# Mutating a nanobody against ThiS

The target is the sulfur carrier protein ThiS from Vibrio caribbeanicus.

Target sequence: MTLEKHLSSRVSERVDNNTVNILLNGESRQVHQNSSLYTLVKQEKLIDRGVVIAINNQIIPHHQWEQKLMVEGDNISIFQAIAGG

Starting nanobody, numbered sequentially: QVQLVESGGGSVQAGGSLRLSCAASGQTSSTSIFGWFRQAPGKEREGVAALITTISYAYYADSVKGRFTVSLDNAKNTVYLQMNSLKPEDTALYYCAAGRRNRMVFSPDSDDLYWGQGTQVTVSA

Structure prediction before any mutation:
Amino acid sequence: MTLEKHLSSRVSERVDNNTVNILLNGESRQVHQNSSLYTLVKQEKLIDRGVVIAINNQIIPHHQWEQKLMVEGDNISIFQAIAGG
Amino acid sequence: QVQLVESGGGSVQAGGSLRLSCAASGQTSSTSIFGWFRQAPGKEREGVAALITTISYAYYADSVKGRFTVSLDNAKNTVYLQMNSLKPEDTALYYCAAGRRNRMVFSPDSDDLYWGQGTQVTVSA
């Protein structure tokens, strides 16, 4: 590895520092800084019915999802219960 | 691996009550949602109630809201379904199911749920 690849790795780490680390249903996940809960729901391709989200065991109402930003260390739980036919 | 055993089914007159139990054993720490499904003759399996244990959130089908209550006894690793004001249309085979902590979708079509054997509930007019 050359010195320039090492310096490029440090620049990449600076760009990666624009992310925060969260727990999502017990698993580590990186998300972009200033990402909302609504963005997370879209990324997981959940339908907008029967979805509940909690941050640190506190339920976040659906109307707050677009404005609720994830921060470093958030423990996030998402569940969608779908009734059958 | 998680094993689920239902009990408490039986026959009751309309307006009566039953309490179903679902005893969980095995690697229960890997589960975070328990629920009840039911299947009546000639119908598809449908969700009845679910409990997300990590946040103590209960979900109910519209047809049972106000009549059924799901709960958990942590000491016994047992999930209950209290069924009040029973109607003939509640007649079905009732199944307990559990979803893994790292899964987001809890539905009768999910391939990775743990299932119990079912317990029959029959409600006479």
């Amino acid at each position: 590895m050359t010195l320039e690849k090492h310096l490029s790795s440090r620049v990449s780490e600076r760009v990666d520092n624009n992310t925060v680390n969260i727990l999502l249903n017990g698993e580590s996940r990186q998300v972009h800084q200033n990402s909302s809960l609504y963005t997370l729901v879209k990324q997981e391709k959940l339908i907008d019915r029967g979805v509940v989200i909690a941050i640190n065991n506190q339920i976040i109402p659906h109307h707050q999802w677009e404005q609720k930003l994830m921060v470093e260390g958030d423990n996030i739980s998402i569940f969608q219960a779908i009734a059958g036919g | 691996q998680v094993q689920l055993v239902e009990s408490g089914g039986g026959s009751v007159q309309a307006g009566g009550s039953l309490r179903l139990s679902c005893a969980a054993s095995g690697q229960t720490s890997s589960t975070s949602i328990f629920g009840w499904f039911r299947q009546a003759p000639g119908k598809e399996r449908e969700g009845v109630a679910a409990l997300i244990t990590t946040i103590s959130y209960a979900y109910y089908a519209d047809s049972v809201k106000g009549r059924f209550t799901v709960s958990l006894d942590n000491a016994k690793n047992t999930v209950y379904l209290q069924m009040n004001s029973l109607k003939p249309e509640d007649t079905a085979l009732y199944y307990c199911a559990a979803g893994r902590r790292n899964r987001m979708v809890f539905s009768p079509d999910s391939d990775d749920l743990y299932w119990g054997q079912g317990t029959q509930v029959t409600v006479s007019a």

All structures and binding effects described here are computed, not measured.

## I55L/R101T

What do leucine in CDR2 and threonine in CDR3 do? Nanobody Ile55 rests against target Ala54 and Asn57, while Arg101 only grazes target Asn25, Gly26 and Phe79.

Result: Predicted binding is stronger, and this mutant becomes the template for further mutations. Leu55 adds target Ile59 to its contacts, Thr101 hydrogen-bonds to Asn25 through the backbone, and nanobody Ile52 reaches target Val52. Either mutation could be responsible.

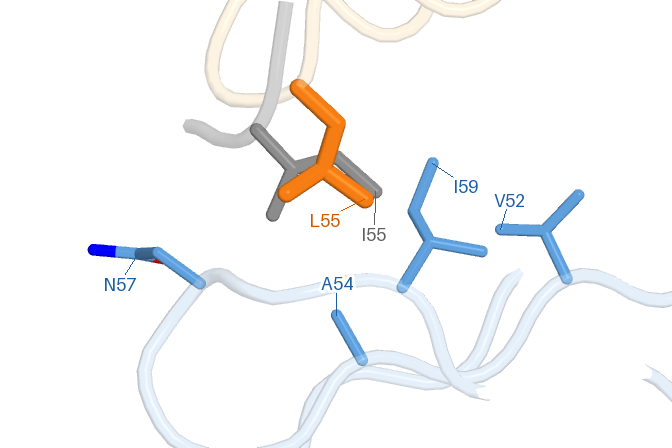
I55L beside target Val52, Ala54, Asn57 and Ile59, with the old side chain gray, the new one orange and target residues blue. In every panel, a dashed line is a polar contact in that particular model; only those that persist from model to model count as bonds in the text.

## I33M

Can methionine replace Ile33, the CDR1 residue that leans on target Phe79?

Result: The mutant is a poorer predicted binder. Met33 touches both Phe79 and Ala81, but nanobody Tyr59 and Thr101 lose their hydrogen bonds to target Phe79 and Asn25. The longer chain may nudge its neighbors out of place.

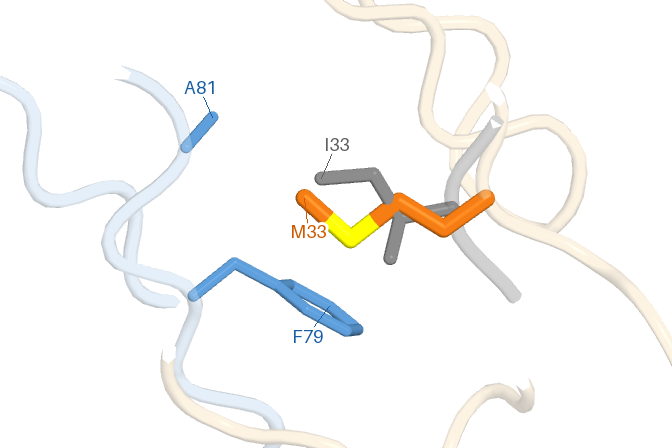
I33M with target Phe79 and Ala81.

## I33Y/P108I

What about tyrosine at 33 and isoleucine at 108? Ile33 contacts target Phe79, and Pro108 in CDR3 lies against target Ala83 and Gly84.

Result: The pair is computed to be highly unfavorable, and no reliable binding arrangement emerges. The ring may crowd Phe79, or losing proline may loosen the loop.

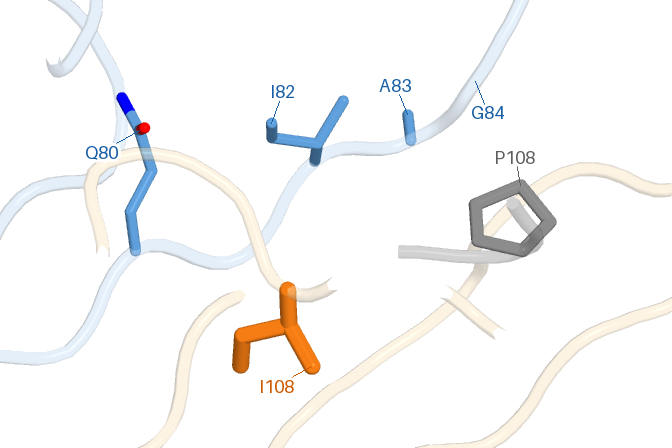
P108I laid onto the template's pose, near target Gln80, Ile82, Ala83 and Gly84.

## I52V

What happens when nanobody Ile52, which touches target Val52 and Phe79 from CDR2, loses one carbon?

Result: The change is predicted to be beneficial and joins the template. The new valine keeps Phe79, while nanobody Leu55 takes over the contact with target Val52. Trimming one side chain may let its neighbor settle closer.

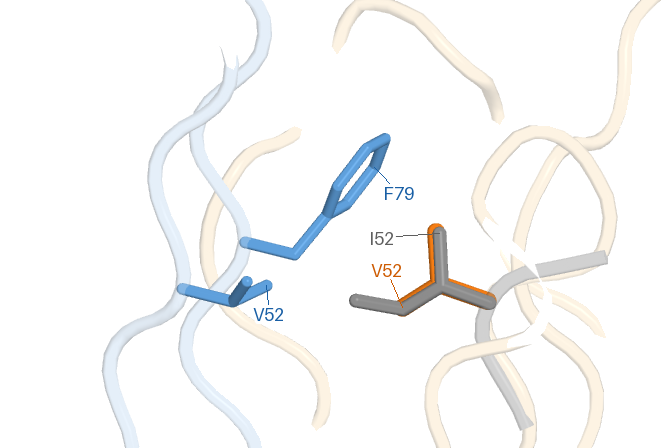
I52V with target Val52 and Phe79.

## Y59W/S110N

How do tryptophan at 59 and asparagine at 110 fare? Tyr59 in CDR2 hydrogen-bonds to the backbone of target Gly50, Val52 and Phe79 and touches Gly50 and Ala81. Ser110 in CDR3 has no lasting target contact.

Result: Predicted binding is much weaker. Trp59 meets Ala81 and Ala83 without those hydrogen bonds, and nanobody Ser32 loses Phe79. Asn110 stays off the target, so the bulky double ring is the likelier cause, though it is not tested alone.

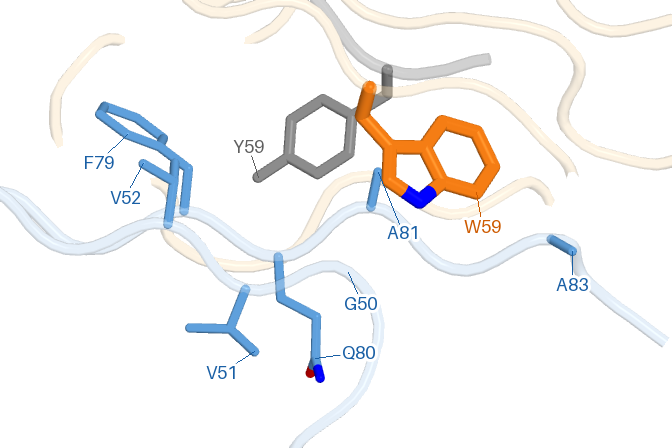
Y59W among target Gly50, Val51, Val52, Phe79, Gln80, Ala81 and Ala83.

## I33R/V52P

Can arginine and proline stand in for nanobody Ile33 and Val52, which both press on target Phe79?

Result: This is a far poorer predicted binder, with no trustworthy model of the complex. Arginine brings charge to a nonpolar contact and proline restricts the backbone, so either could disrupt the fit.

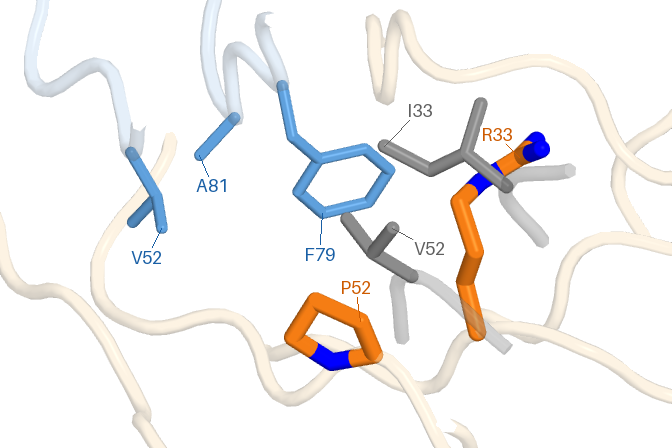
V52P and I33R with target Val52, Phe79 and Ala81.

## R100K/N102L

What do lysine at 100 and leucine at 102 bring to CDR3? Arg100 brushes target Phe79, while Asn102 touches and hydrogen-bonds to target Glu27.

Result: The combination is predicted to be strongly deleterious, and its placement on the target is uncertain. Lysine preserves the charge, but leucine offers no polar group to the glutamate, a plausible if unproven cause.

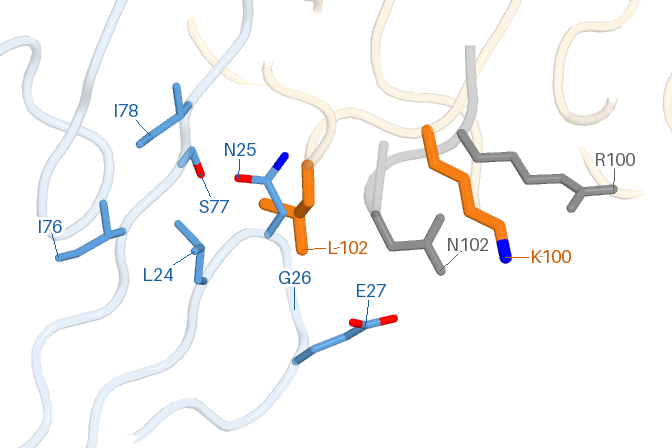
N102L and R100K laid onto the template's pose, near target Leu24 to Glu27 and Ile76 to Ile78.

## L55G/Y59A

What follows from glycine at 55 and alanine at 59? Leu55 covers target Val52, Ala54, Asn57 and Ile59. Tyr59 touches target Gly50 and Ala81 and hydrogen-bonds to the target backbone.

Result: Predicted binding is far weaker, and the nanobody finds no convincing position. Removing both side chains probably strips too much nonpolar surface from CDR2.

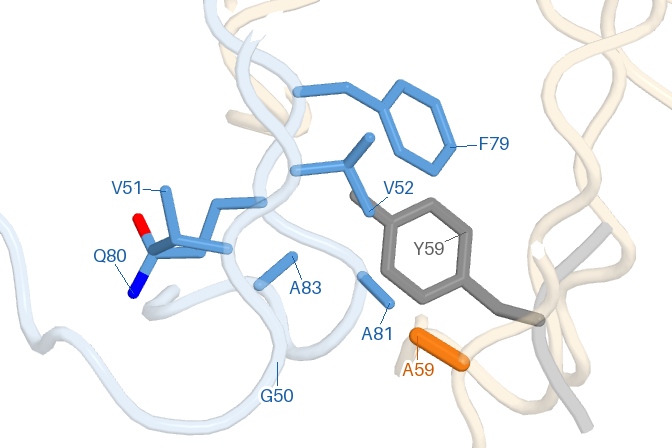
Y59A among target Gly50, Val51, Val52, Phe79, Gln80, Ala81 and Ala83.

## L113F

Does phenylalanine matter in place of Leu113, a CDR3 residue with no persistent target contact?

Result: The mutation is computed to be very unfavorable. Phe113 also stays off the target, yet the nanobody shifts. Its Leu55 trades target Val52 and Asn57 for Ser77, and target Phe79 loses Ser32 while gaining Tyr57 and Tyr59. The effect seems indirect, perhaps through the shape of CDR3.

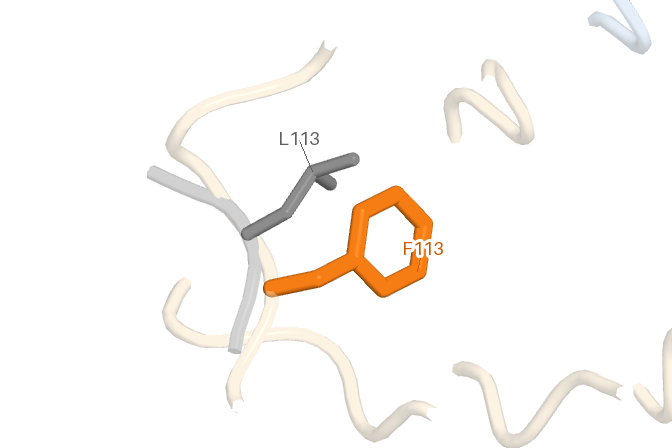
L113F, with no target residue close enough to draw.

## L55F

How does an aromatic ring suit position 55, where leucine meets target Val52, Ala54, Asn57 and Ile59?

Result: The mutant is a much poorer predicted binder. Phe55 exchanges Asn57 for Ser77, and over in CDR3, Met104 loses target Ile78. The ring may be too large to fit without disturbing the wider interface.

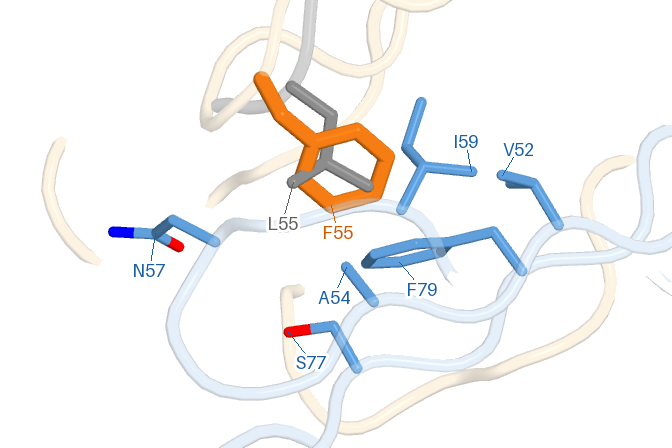
L55F with target Val52, Ala54, Asn57, Ile59, Ser77 and Phe79.

## L55V/Y59F

What if both CDR2 residues shrink a little? Leu55 spans target Val52, Ala54, Asn57 and Ile59, while Tyr59 touches Gly50 and Ala81 and hydrogen-bonds to the target backbone.

Result: This mutant is a better predicted binder and becomes the template. Val55 keeps only Asn57 and Ile59. Phe59 gives up the hydrogen bonds but nestles against target Gly50, Val51, Val52, Ala81 and Ile82, and Thr101 fits closer to Asn25. Broader ring packing may outweigh the lost bonds, although the two mutations share the credit.

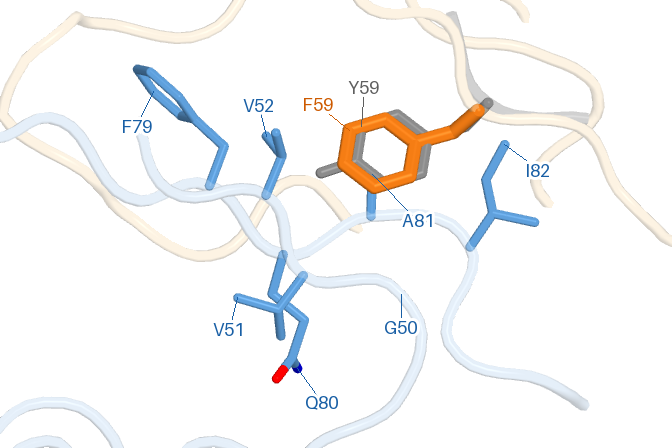
Y59F among target Gly50, Val51, Val52 and Phe79 to Ile82.

## T101G/M104L

Can CDR3 take glycine at 101 and leucine at 104? Thr101 touches target Asn25 and hydrogen-bonds to it through the backbone. Met104 reaches target Leu24, Glu44 and Ile78 and pairs backbone to backbone with Gln80.

Result: The pair is predicted to be highly deleterious. Gly101 lets go of the target, and Leu104 keeps Gln80 and Ile78 but swaps Leu24 and Glu44 for Phe79. The Asn102 hydrogen bond to target Glu27 also disappears, as do contacts from Ser32 and Phe59. Leucine may lack methionine's reach, and glycine may slacken the loop.

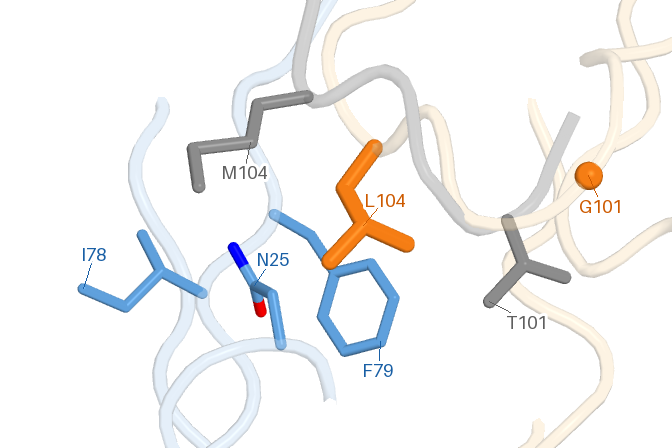
M104L and T101G near target Asn25, Ile78 and Phe79, with the old binder laid onto the new pose.

## V105L/F106H

What about leucine at 105 and histidine at 106 in CDR3? Val105 skims target Leu46 and Gln80. Phe106 touches target Ala81 and shares a backbone hydrogen bond with Gln80.

Result: Predicted binding is much weaker, with no dependable docking. A longer side chain or a more polar ring could unsettle the backbone pairing, but the cause is unresolved.

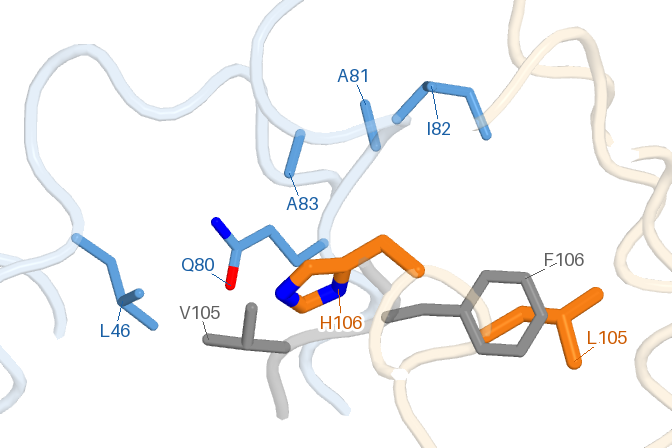
F106H and V105L with target Leu46 and Gln80 to Ala83.

## Y57H/N102S

How do histidine at 57 and serine at 102 compare? Tyr57 in CDR2 lies on target Val52 and Ile59, and Asn102 hydrogen-bonds to target Glu27.

Result: The pair is predicted to be about neutral, so the template stays. His57 retains both contacts, Ser102 only grazes Asn25 and Glu27, and Thr101 packs less closely on Asn25. The Glu27 hydrogen bond appears dispensable, at least with this small polar replacement.

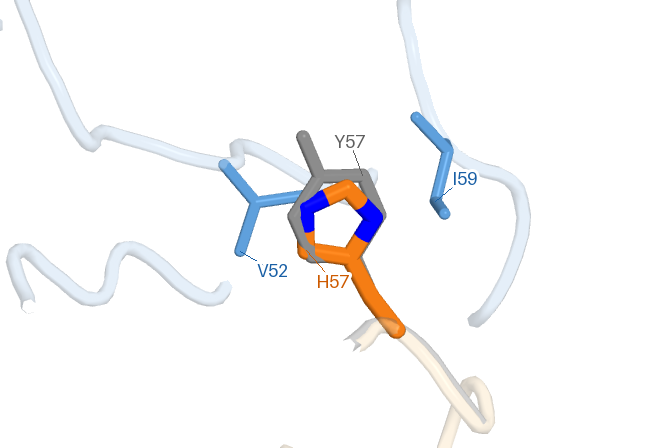
Y57H with target Val52 and Ile59.

## I33T

Can threonine, branched like isoleucine but smaller and polar, serve where Ile33 meets target Phe79?

Result: The swap is computed to be strongly unfavorable. Thr33 hardly reaches Phe79, nanobody Ser32 loses it, and Thr101 loses its hold on target Asn25. Taken with methionine, this suggests that both isoleucine's shape and its nonpolar character matter.

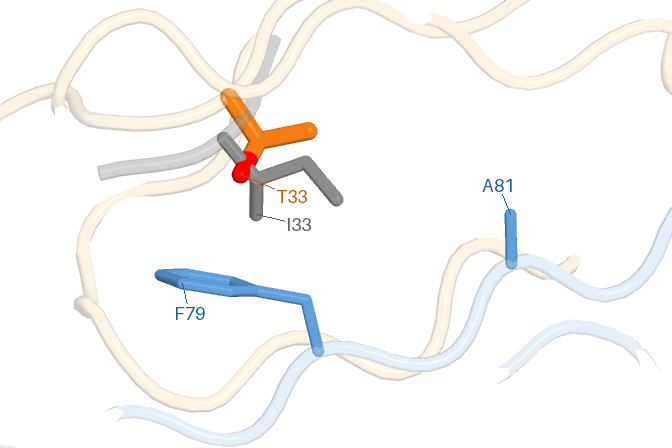
I33T with target Phe79 and Ala81.

## Y57N/T101E

What do asparagine at 57 and glutamate at 101 do? Tyr57 covers target Val52 and Ile59, while Thr101 touches and hydrogen-bonds to target Asn25.

Result: The mutant is a far poorer predicted binder and cannot be placed with confidence. Asparagine lacks the ring that tyrosine and histidine share, and glutamate may be repelled by target Glu27. Either could account for the drop.

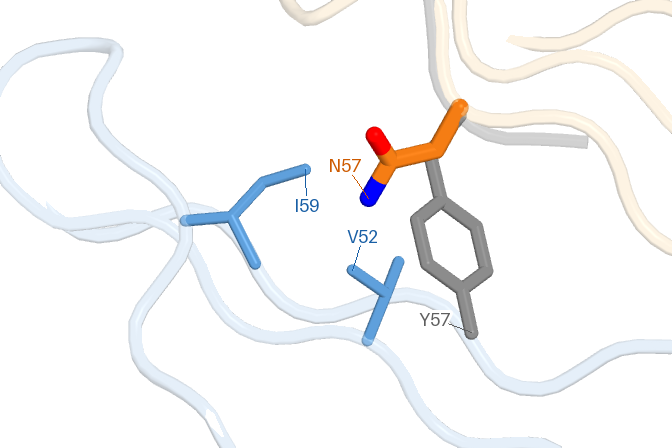
Y57N laid onto the template's pose, beside target Val52 and Ile59.

## R100T/M104I

How does CDR3 respond to threonine at 100 and isoleucine at 104? Arg100 lightly touches target Phe79. Met104 contacts target Leu24, Glu44 and Ile78 and pairs with the Gln80 backbone.

Result: Predicted binding is far weaker. Thr100 makes no lasting contact, and Ile104 keeps the backbone bond but otherwise meets only Phe79. Ser32, Phe59 and Thr101 also lose contacts. As with leucine, a branched chain seems unable to reach Leu24 and Glu44, though R100T may contribute.

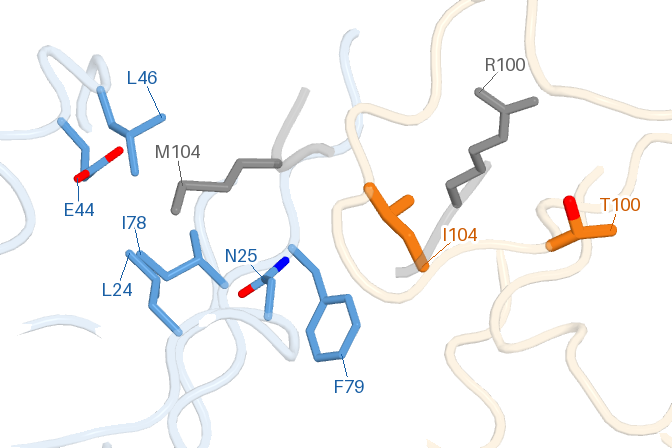
M104I and R100T with target Leu24, Asn25, Glu44, Leu46, Ile78 and Phe79.

## S32T/F59T

What does threonine do at both 32 and 59? Ser32 in CDR1 touches target Phe79, and Phe59 contacts target Gly50, Val51, Val52, Ala81 and Ile82.

Result: The pair is predicted to be severely deleterious. Thr32 and Thr59 merely brush Phe79 and Ala81, respectively, while Thr101 loses target Asn25 and Phe106 loses Ala81. The missing ring probably leaves a gap, though S32T could add to the loss.

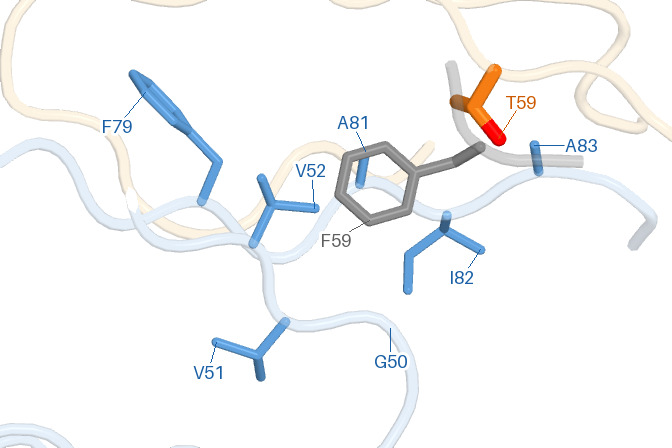
F59T among target Gly50, Val51, Val52, Phe79, Ala81, Ile82 and Ala83.

## The final design

The best design carries I52V/I55V/Y59F/R101T. It is a far better predicted binder than the starting nanobody, and its interface is modelled with confidence.

Final sequence: QVQLVESGGGSVQAGGSLRLSCAASGQTSSTSIFGWFRQAPGKEREGVAALVTTVSYAFYADSVKGRFTVSLDNAKNTVYLQMNSLKPEDTALYYCAAGRTNRMVFSPDSDDLYWGQGTQVTVSA

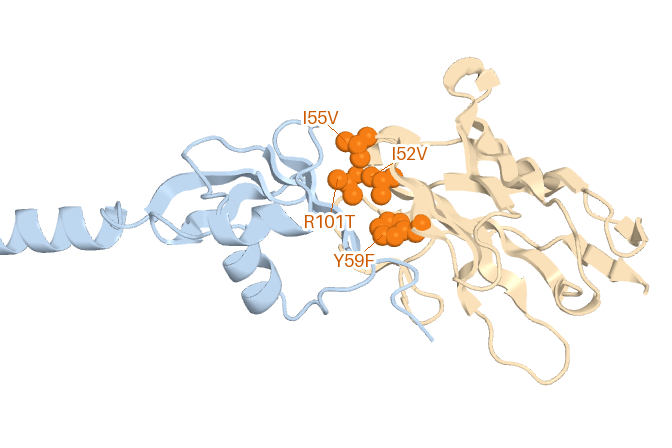
The final complex, with the target pale blue, the binder pale orange and side chains that differ from the start as orange spheres.

## What ThiS wants from a binder

The predictions favor closely fitted nonpolar side chains around target Phe79 and Val52. Nanobody Ser32, Ile33 and Val52 gather on Phe79, with isoleucine preferred at 33 over every replacement tried. In CDR2, they favor valine or leucine at 55, a tyrosine or histidine ring at 57, and phenylalanine at 59, between target Gly50 and Ile82.

In CDR3, they favor threonine at 101 beside target Asn25, a small polar residue at 102 near Glu27, and long, unbranched Met104 reaching Leu24, Glu44 and Ile78. The backbones of Met104 and Phe106 pair with target Gln80. Many of these preferences rest on double mutants and remain tentative.

The predictions argue against extra bulk at 33, 55 and 59, polar or charged residues at 33, loss of the ring at 59, and branching at 104. They also disfavor phenylalanine at 113, even though that position makes no steady contact with ThiS.